Designing a nanobody against a YgjP-like metallopeptidase domain

The target is a bacterial protein containing a YgjP-like metallopeptidase domain.

Target sequence: MLNAVTKKSIAYWDDADDLRWAVRHWASKINVNLAEIHLRLMTQKWASISTRGRLTLNTELLEVPRHLGEYVIVHELVHLLVPNHGKVFKSFMSAYMPDWEVCDDALKDYVAIAR

The site of interest combines loop residues Y12, L41 to W46, V64 and V111 to A114 with the strand residue N58 and the helical residues T59, E60, L62, E63, D109 and Y110. The binder is a 126-residue nanobody whose variable loops are CDR1, CDR2 and CDR3.

Starting sequence: QVQLQESGGGLVQAGGSLRLSCAASERILSLRPSGWFRQGPGKEREFAAAILMRLGTTYYADSVKGRFTISRDNDKNTVYLQMNSLKPDDTAVYYCAASYVVLLGRYYLPEPYDYWGQGTQVTVSS

Predicted structure:
């Protein structure tokens, strides 16, 4: 599971603009519209998104591997299509990011709560 | 296993300066957040400062902001707390802490930190 991630060169984010570019890229691929993109330090969460399309990302995403940050971005953007984590949500995630469950598990290794 | 060792504490007159050091047994290049907490006489342990080791973003308690500076030296595997304009209220045992994982905005709470030093006493006389 981690072998696929660790066998490839792990890329990281360069800066906040890199995150903003990734958000725009994924919004285009998923075909959703965003009203605003905000980056700030958030307590106890990686991101949030409003029904209006205001996306807020935790600046601590800059501390994790790029692919895991992309998972967080895709996860939030899919919520503009599906508000809960049921079967439809999982189908969208699998379509856009086939390894999303691996990413979700790996992201837990980067959060103090998930020990 | 990670072990943390603080140094640089001591007695200083009000208005003076001290630099605390925290050496880690594992390489700092592991991109781990670290911080300083303090516990004054009869008080609960409180947050002072934190630094994210990969990008070096820093956070400070309001009570020390502008007077304390947290920094790192990756080559020496060490984190520093430069304390200027010290006040009697800064008297405390200062603890170095580090987390194996990101703090998710909880840099000011002791719970997310996995590893702690034994503490170094700082005494500021009036």
């Amino acid at each position: 599971m981690l072998n696929a991630v660790t066998k490839k060169s792990i890329a990281y984010w360069d800066d906040a603009d890199d995150l903003r570019w990734a958000v725009r890229h994924w919004a285009s691929k998923i075909n959703v519209n965003l009203a605003e993109i905000h980056l700030r330090l958030m307590t106890q969460k990686w991101a949030s998104i409003s029904t209006r399309g205001r996306l807020t990302l935790n600046t601590e995403l800059l501390e994790v591997p790029r692919h895991l940050g992309e998972y967080v971005i895709v996860h939030e953007l899919v919520h503009l299509l599906v508000p809960n984590h049921g079967k439809v949500f999982k189908s969208f995630m699998s379509a856009y990011m086939p390894d999303w469950e691996v990413c979700d598990d790996a992201l837990k290794d980067y959060v103090a709560i998930a020990r | 296993q990670v072990q943390l060792q603080e140094s640089g504490g001591g007695l200083v007159q009000a208005g003076g300066s001290l630099r605390l050091s925290c050496a880690a047994s594992e390489r700092i290049l592991s991109l781990r957040p670290s911080g300083w907490f303090r516990q004054g006489p009869g008080k609960e342990r409180e947050f002072a400062a934190a630094i994210l080791m990969r990008l070096g973003t820093t956070y400070y308690a309001d009570s020390v902001k502008g007077r304390f500076t947290i920094s790192r030296d990756n080559d020496k595997n060490t984190v520093y707390l430069q304390m200027n304009s010290l006040k009697p209220d800064d008297t405390a045992v200062y603890y170095c802490a580090a987390s194996y994982v990101v703090l998710l905005g909880r840099y000011y709470l002791p719970e997310p930190y996995d590893y702690w030093g034994q503490g170094t006493q700082v005494t500021v006389s009036s």

Both chains are numbered sequentially, without an antibody numbering scheme. All structures and binding outcomes here are computed, and none has been measured. Each design makes substitutions in the baseline, the best binder so far, and is compared with it. The first baseline is the starting sequence, which cannot be placed on the target with confidence.

1. The first design makes V102I and L103N in CDR3, where neither original residue has a known contact. The predicted effect is reduced binding. No reliable pose emerges, so contacts cannot explain the result, and the baseline stands.

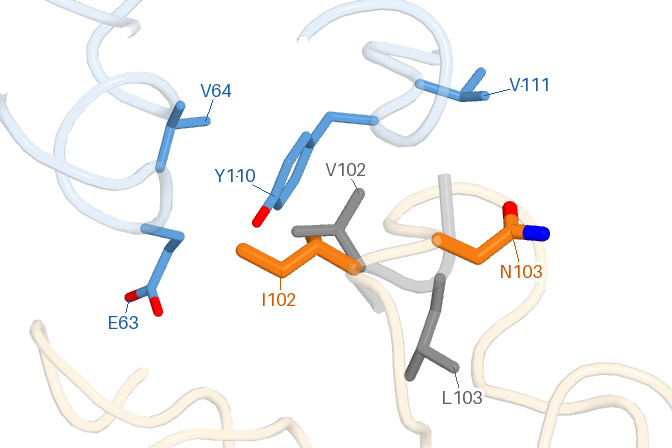
V102I and L103N near target E63, V64, Y110 and V111, with old side chains gray, new ones orange and target residues blue. In every panel, a dashed line is a polar contact in that particular model; only those that persist from model to model count as bonds in the text.

2. L104I and Y108H alter two more CDR3 residues with no established partners. Against the baseline, they are predicted to leave a poorer binder. One moves a side-chain branch and the other shrinks an aromatic ring, but the placement is too uncertain to blame either.

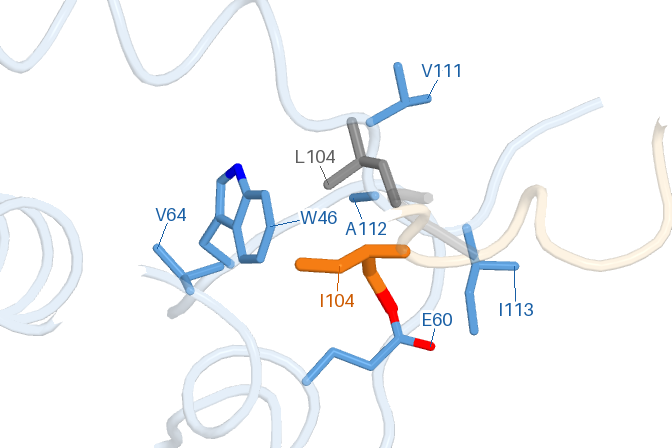
L104I with target W46, E60, V64 and V111 to I113.

3. L104P and R106L also fall in the unplaced CDR3. The pair appears unfavorable to predicted binding. Proline removes a backbone hydrogen-bond donor and leucine removes a charge, although the complex remains too poorly defined to show whether either matters.

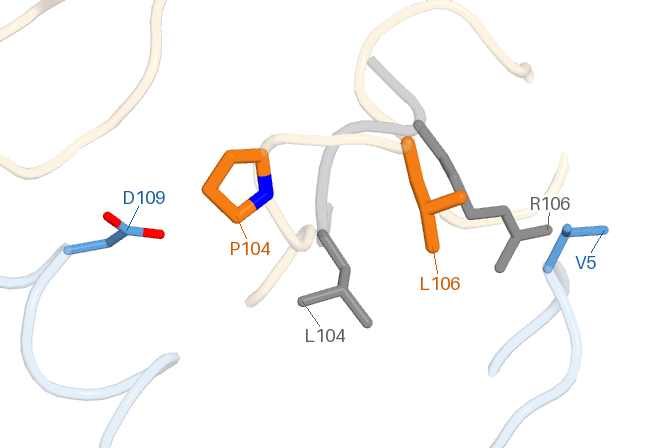
L104P and R106L with target V5 and D109.

4. L52G and L55A trim two CDR2 leucines whose contacts are likewise unknown. With these substitutions, the modelled complex weakens. Lost hydrophobic surface is a possible cause, but there is no dependable structure to confirm it.

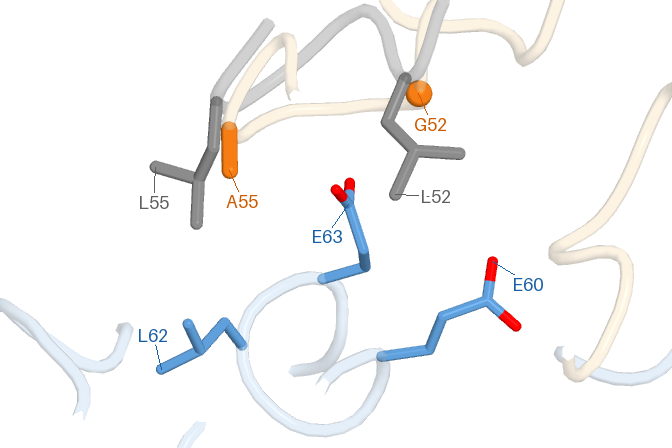
L52G and L55A with target E60, L62 and E63.

5. V102I returns, now with Y107L, and neither CDR3 position has a defined partner. The binder is predicted to underperform the baseline. Its position remains unresolved, leaving the reason open, and the starting sequence is retained.

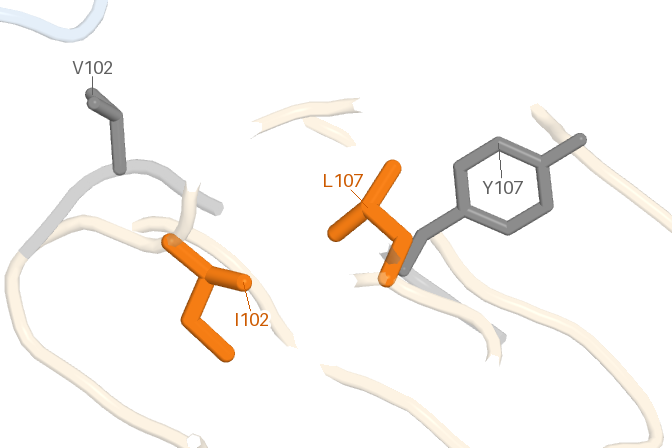
V102I and Y107L, with no target residue close enough to draw.

6. V101R replaces a small CDR3 side chain, again without known contacts, with a long, charged one. The variant gains predicted affinity. A credible pose appears, with binder R101 lying against target Y110, V111 and A112. Because this substitution is made alone, it earns the credit, probably because arginine reaches a surface that valine cannot. This design becomes the baseline.

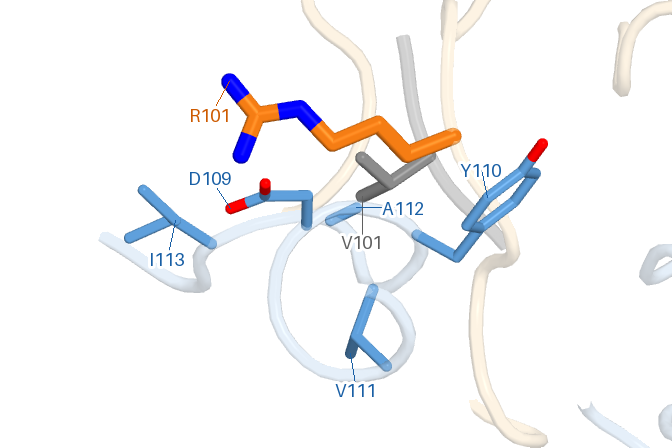
V101R with target D109 to I113.

7. R106T and E111V both change CDR3. Binder R106 rests against target Q44 and hydrogen-bonds to the backbone of target A112, while binder E111 only grazes target I113 and R115. The prediction is sharply reduced binding, and the pose becomes uncertain. Threonine is probably too short to bridge the two target loops, though E111V may contribute.

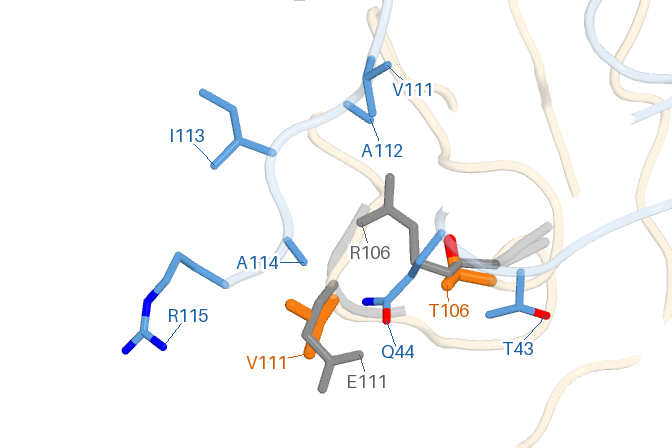
R106T and E111V on the earlier pose, with target T43, Q44 and V111 to R115.

8. L52R is paired with E111L. Binder L52 lightly touches target E60 and E63, and binder E111 sits at the edge of target I113 and R115. Against the baseline, the pair is predicted to leave a much poorer binder, with no reliable placement. Nearby glutamates evidently do not guarantee that an arginine will help. This design and the previous one both remove the binder's E111 charge, but neither isolates its role.

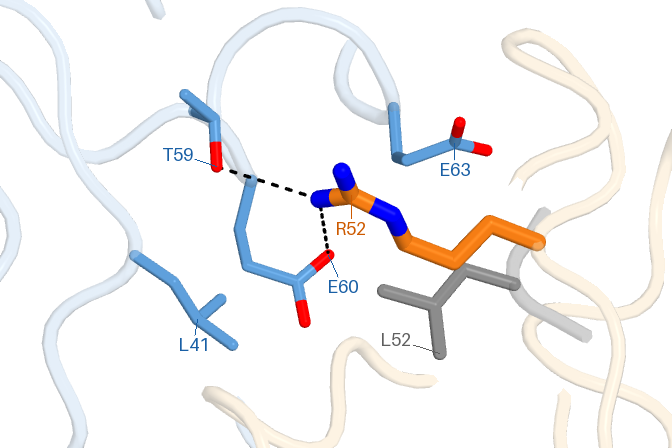
L52R with target L41, T59, E60 and E63.

9. V102I is combined with P112L in CDR3. Binder V102 contacts target W46 and E60 and makes backbone-to-backbone hydrogen bonds with target Y110 and A112. Binder P112 just brushes target A112 and I113. The pair appears favorable to predicted binding. I102 keeps its predecessor's contacts and adds target E63, V64 and Y110 as packing partners, while L112 lies along target A112 to A114. Target R115 gains a salt bridge with binder D114, but also comes close to the like charge of binder R101. Fuller packing probably explains the gain, and both substitutions enter the baseline.

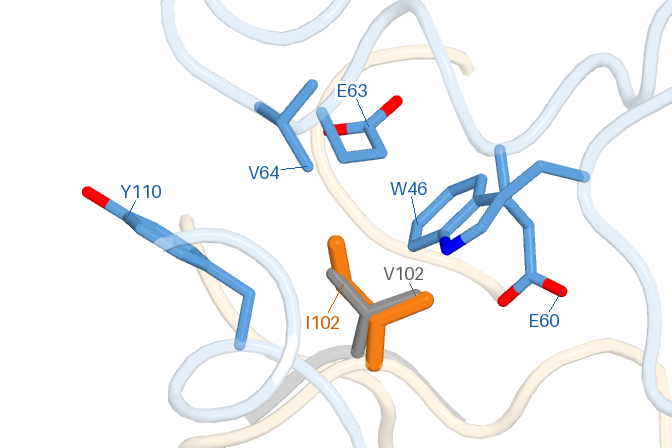
V102I with target W46, E60, E63, V64 and Y110.

10. T57I in CDR2 accompanies Y107L in CDR3. Binder T57 has no consistent contact, and binder Y107 leans on target L41. With these substitutions, the modelled complex strengthens. I57 reaches target T59, and L107 preserves the contact with target L41. Binder G105 gains a backbone hydrogen bond with target M42, and binder R101 is no longer close to target R115, suggesting a better-seated loop. Both substitutions are kept. V102I and Y107L, which lost together in design 5, are now both in the baseline, so a substitution's value may depend on its surroundings.

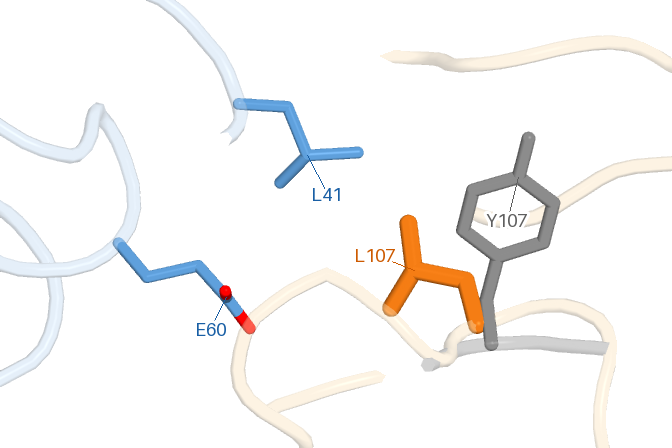
Y107L with target L41 and E60.

11. R32T changes CDR1 and Y59F changes CDR2. Binder R32 hydrogen-bonds to the backbone of target E63 and lies against target Y110, while binder Y59 contacts target L41. The binder is predicted to fall far short of the baseline, and its pose is no longer dependable. Threonine probably cannot match arginine's reach, although loss of the tyrosine hydroxyl may also matter.

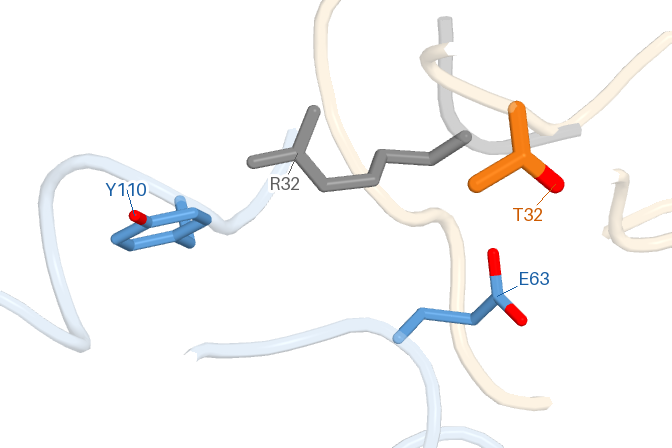
R32T on the earlier pose, with target E63 and Y110.

12. L55R and R101L exchange residue types between two loops. Binder L55 touches target L62, and binder R101 covers target Y110 to A112. The variant loses much of its predicted affinity and cannot be placed confidently. Removing the arginine that first established the pose is a likely cause, but a bulky arginine at binder position 55 may also fit poorly.

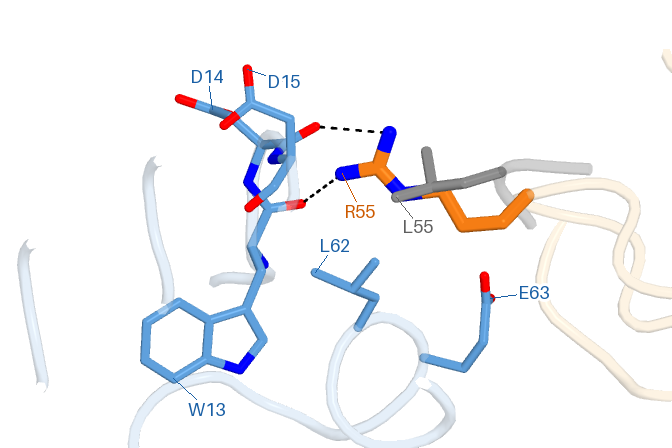
L55R with target W13, D14, D15, L62 and E63.

13. I102L and G105L modify CDR3. Binder I102 nestles among target W46, E60, E63, V64 and Y110 and pairs with the target backbone. The backbone of binder G105 hydrogen-bonds to target M42 and E60. The prediction is greatly reduced binding, without a settled pose. Leucine branches farther from the backbone than valine or isoleucine and may fit position 102 badly, or there may be no room for a side chain at 105.

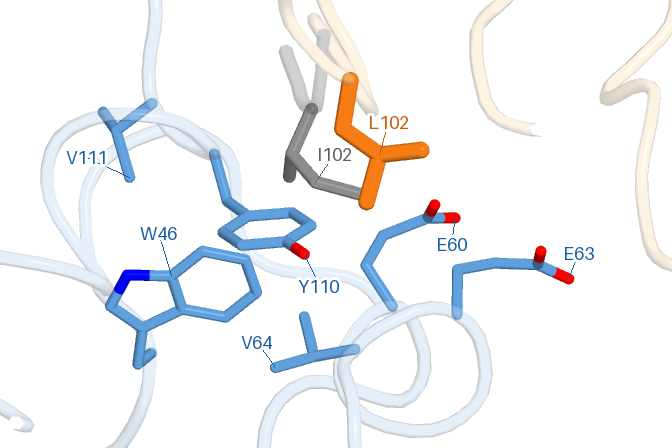
I102L with target W46, E60, E63, V64, Y110 and V111.

14. P33T in CDR1 is paired with L55S in CDR2. Binder P33 makes no lasting contact, and binder L55 rests on target L62. Against the baseline, the pair is predicted to leave a better binder. T33 stays off the target, while S55 retains target L62 and hydrogen-bonds to target E63 through both backbone and side chain. New hydrogen bonds also join binder Y59 to target T59 and the binder L103 backbone to target E60. Serine's small hydroxyl-bearing side chain plausibly suits this acidic patch, though P33T could help indirectly. Both are carried forward.

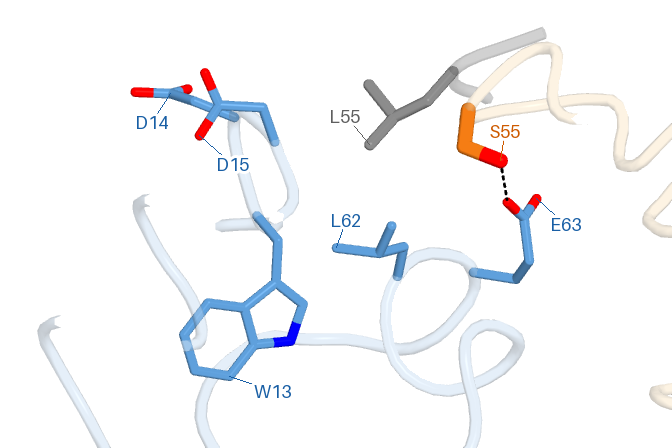
L55S with target W13, D14, D15, L62 and E63.

15. S55N and R106G alter two hydrogen-bonding residues. Binder S55 engages target L62 and E63, and binder R106 spans target Q44 and A112. The pair appears highly unfavorable to predicted binding, and the placement becomes doubtful. Glycine cannot supply arginine's side-chain contacts, and asparagine may not reproduce serine's geometry.

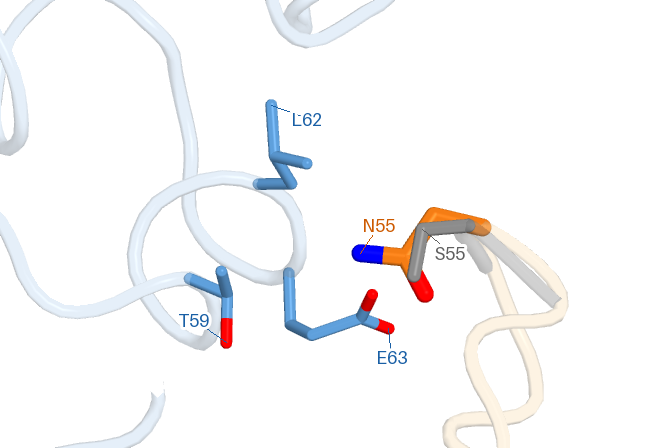
S55N on the earlier pose, with target T59, L62 and E63.

16. R101K is tried with R106G. Binder R101 lies along target Y110 to A112, and binder R106 links target Q44 and A112. With these substitutions, the modelled complex weakens greatly and has no trustworthy pose. Lysine keeps the charge but lacks arginine's flat guanidinium group. Since R106G also features in the previous loss, it could account for both, and lysine cannot be judged separately.

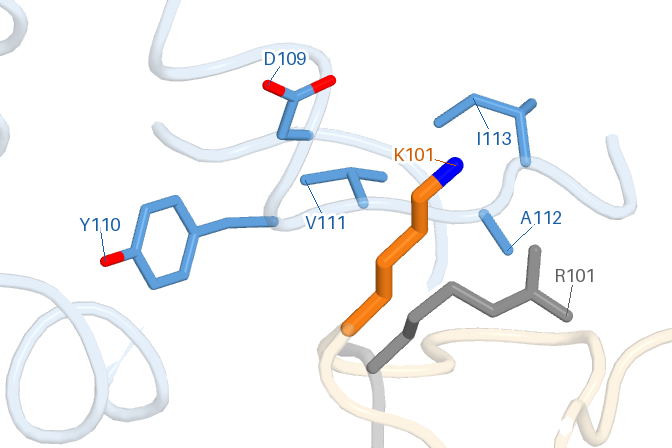
R101K with target D109 to I113.

17. L52P and L103G replace one leucine each in CDR2 and CDR3. Binder L52 now sits against target E60 and E63, and the binder L103 backbone hydrogen-bonds to target E60. The binder is predicted to underperform the baseline by a wide margin. The pose survives, as does the hydrogen bond at G103, but P52 touches only target E63, and binder I102 loses target V64. These modest changes do not fully explain the drop, which may reflect altered loop shape or flexibility.

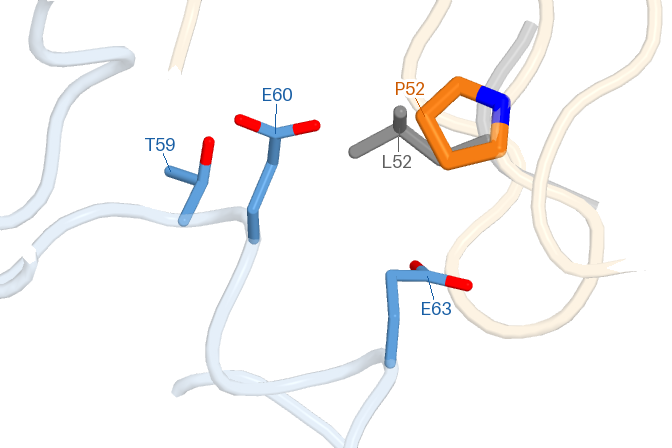
L52P with target T59, E60 and E63.

18. L104F and G105N enlarge adjacent CDR3 residues. Binder L104 fits against target Q44, K45, W46 and V111, with backbone hydrogen bonds to target Q44 and E60. Binder G105 bonds through its backbone to target M42 and E60. The variant suffers a large loss of predicted affinity, and no clear pose remains. Either larger side chain could crowd this close backbone pairing.

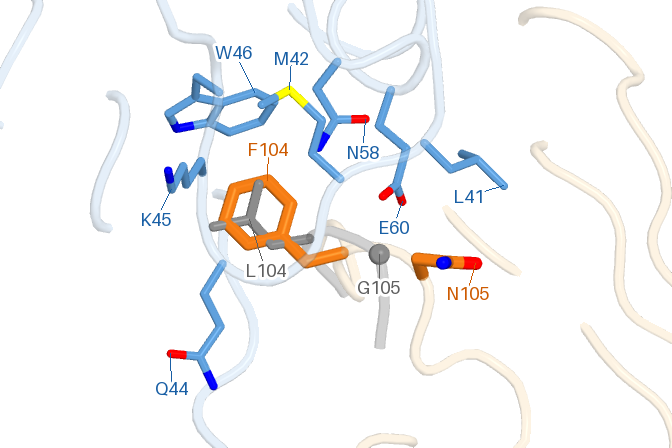
L104F and G105N with target L41, M42, Q44 to W46, N58 and E60.

The best binder overall is design 14, which carries P33T, L55S, T57I, V101R, V102I, Y107L and P112L. Its interface is modelled with confidence, and it is predicted to bind far better than the starting nanobody.

Final sequence: QVQLQESGGGLVQAGGSLRLSCAASERILSLRTSGWFRQGPGKEREFAAAILMRSGITYYADSVKGRFTISRDNDKNTVYLQMNSLKPDDTAVYYCAASYRILLGRLYLPELYDYWGQGTQVTVSS

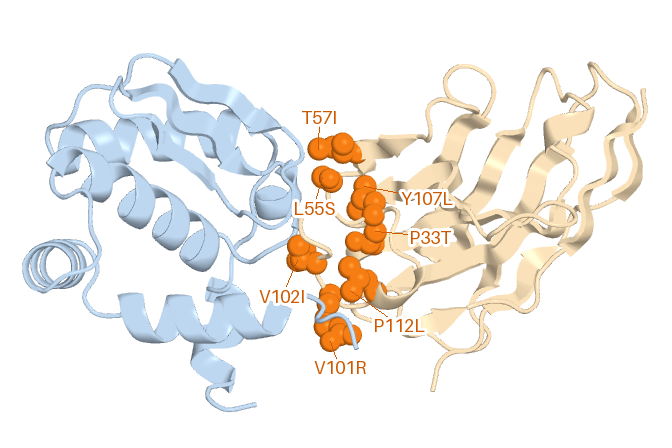
The final complex, with the target pale blue, the binder pale orange and side chains that differ from the start as orange spheres.

Against this target, the predictions favor an interface built around CDR3. Arginine at binder position 101 covers target Y110 to A112 and is the only substitution shown to help on its own. Isoleucine at 102 fills the space beside target W46, V64 and Y110. Binder L103, L104 and G105 present their backbone to target E60, and the last two also pair with target Q44 and M42. Binder R106 bridges target Q44 and A112, while leucines at 107 and 112 offer hydrophobic contact to target L41 and to target A112 and A114, respectively.

Around target E63, the predictions favor a long hydrogen-bond donor at binder 32, leucine at 52, the retained R54, which also touches target Y12, and a small hydroxyl side chain at 55. Binder Y59 adds a ring against target L41 and a hydrogen bond to target T59. They disfavor replacing binder R32, R101 or R106, substituting L52, or adding bulk at 104 and 105. These cautions all come from paired substitutions, so each is less certain than the case for arginine at 101.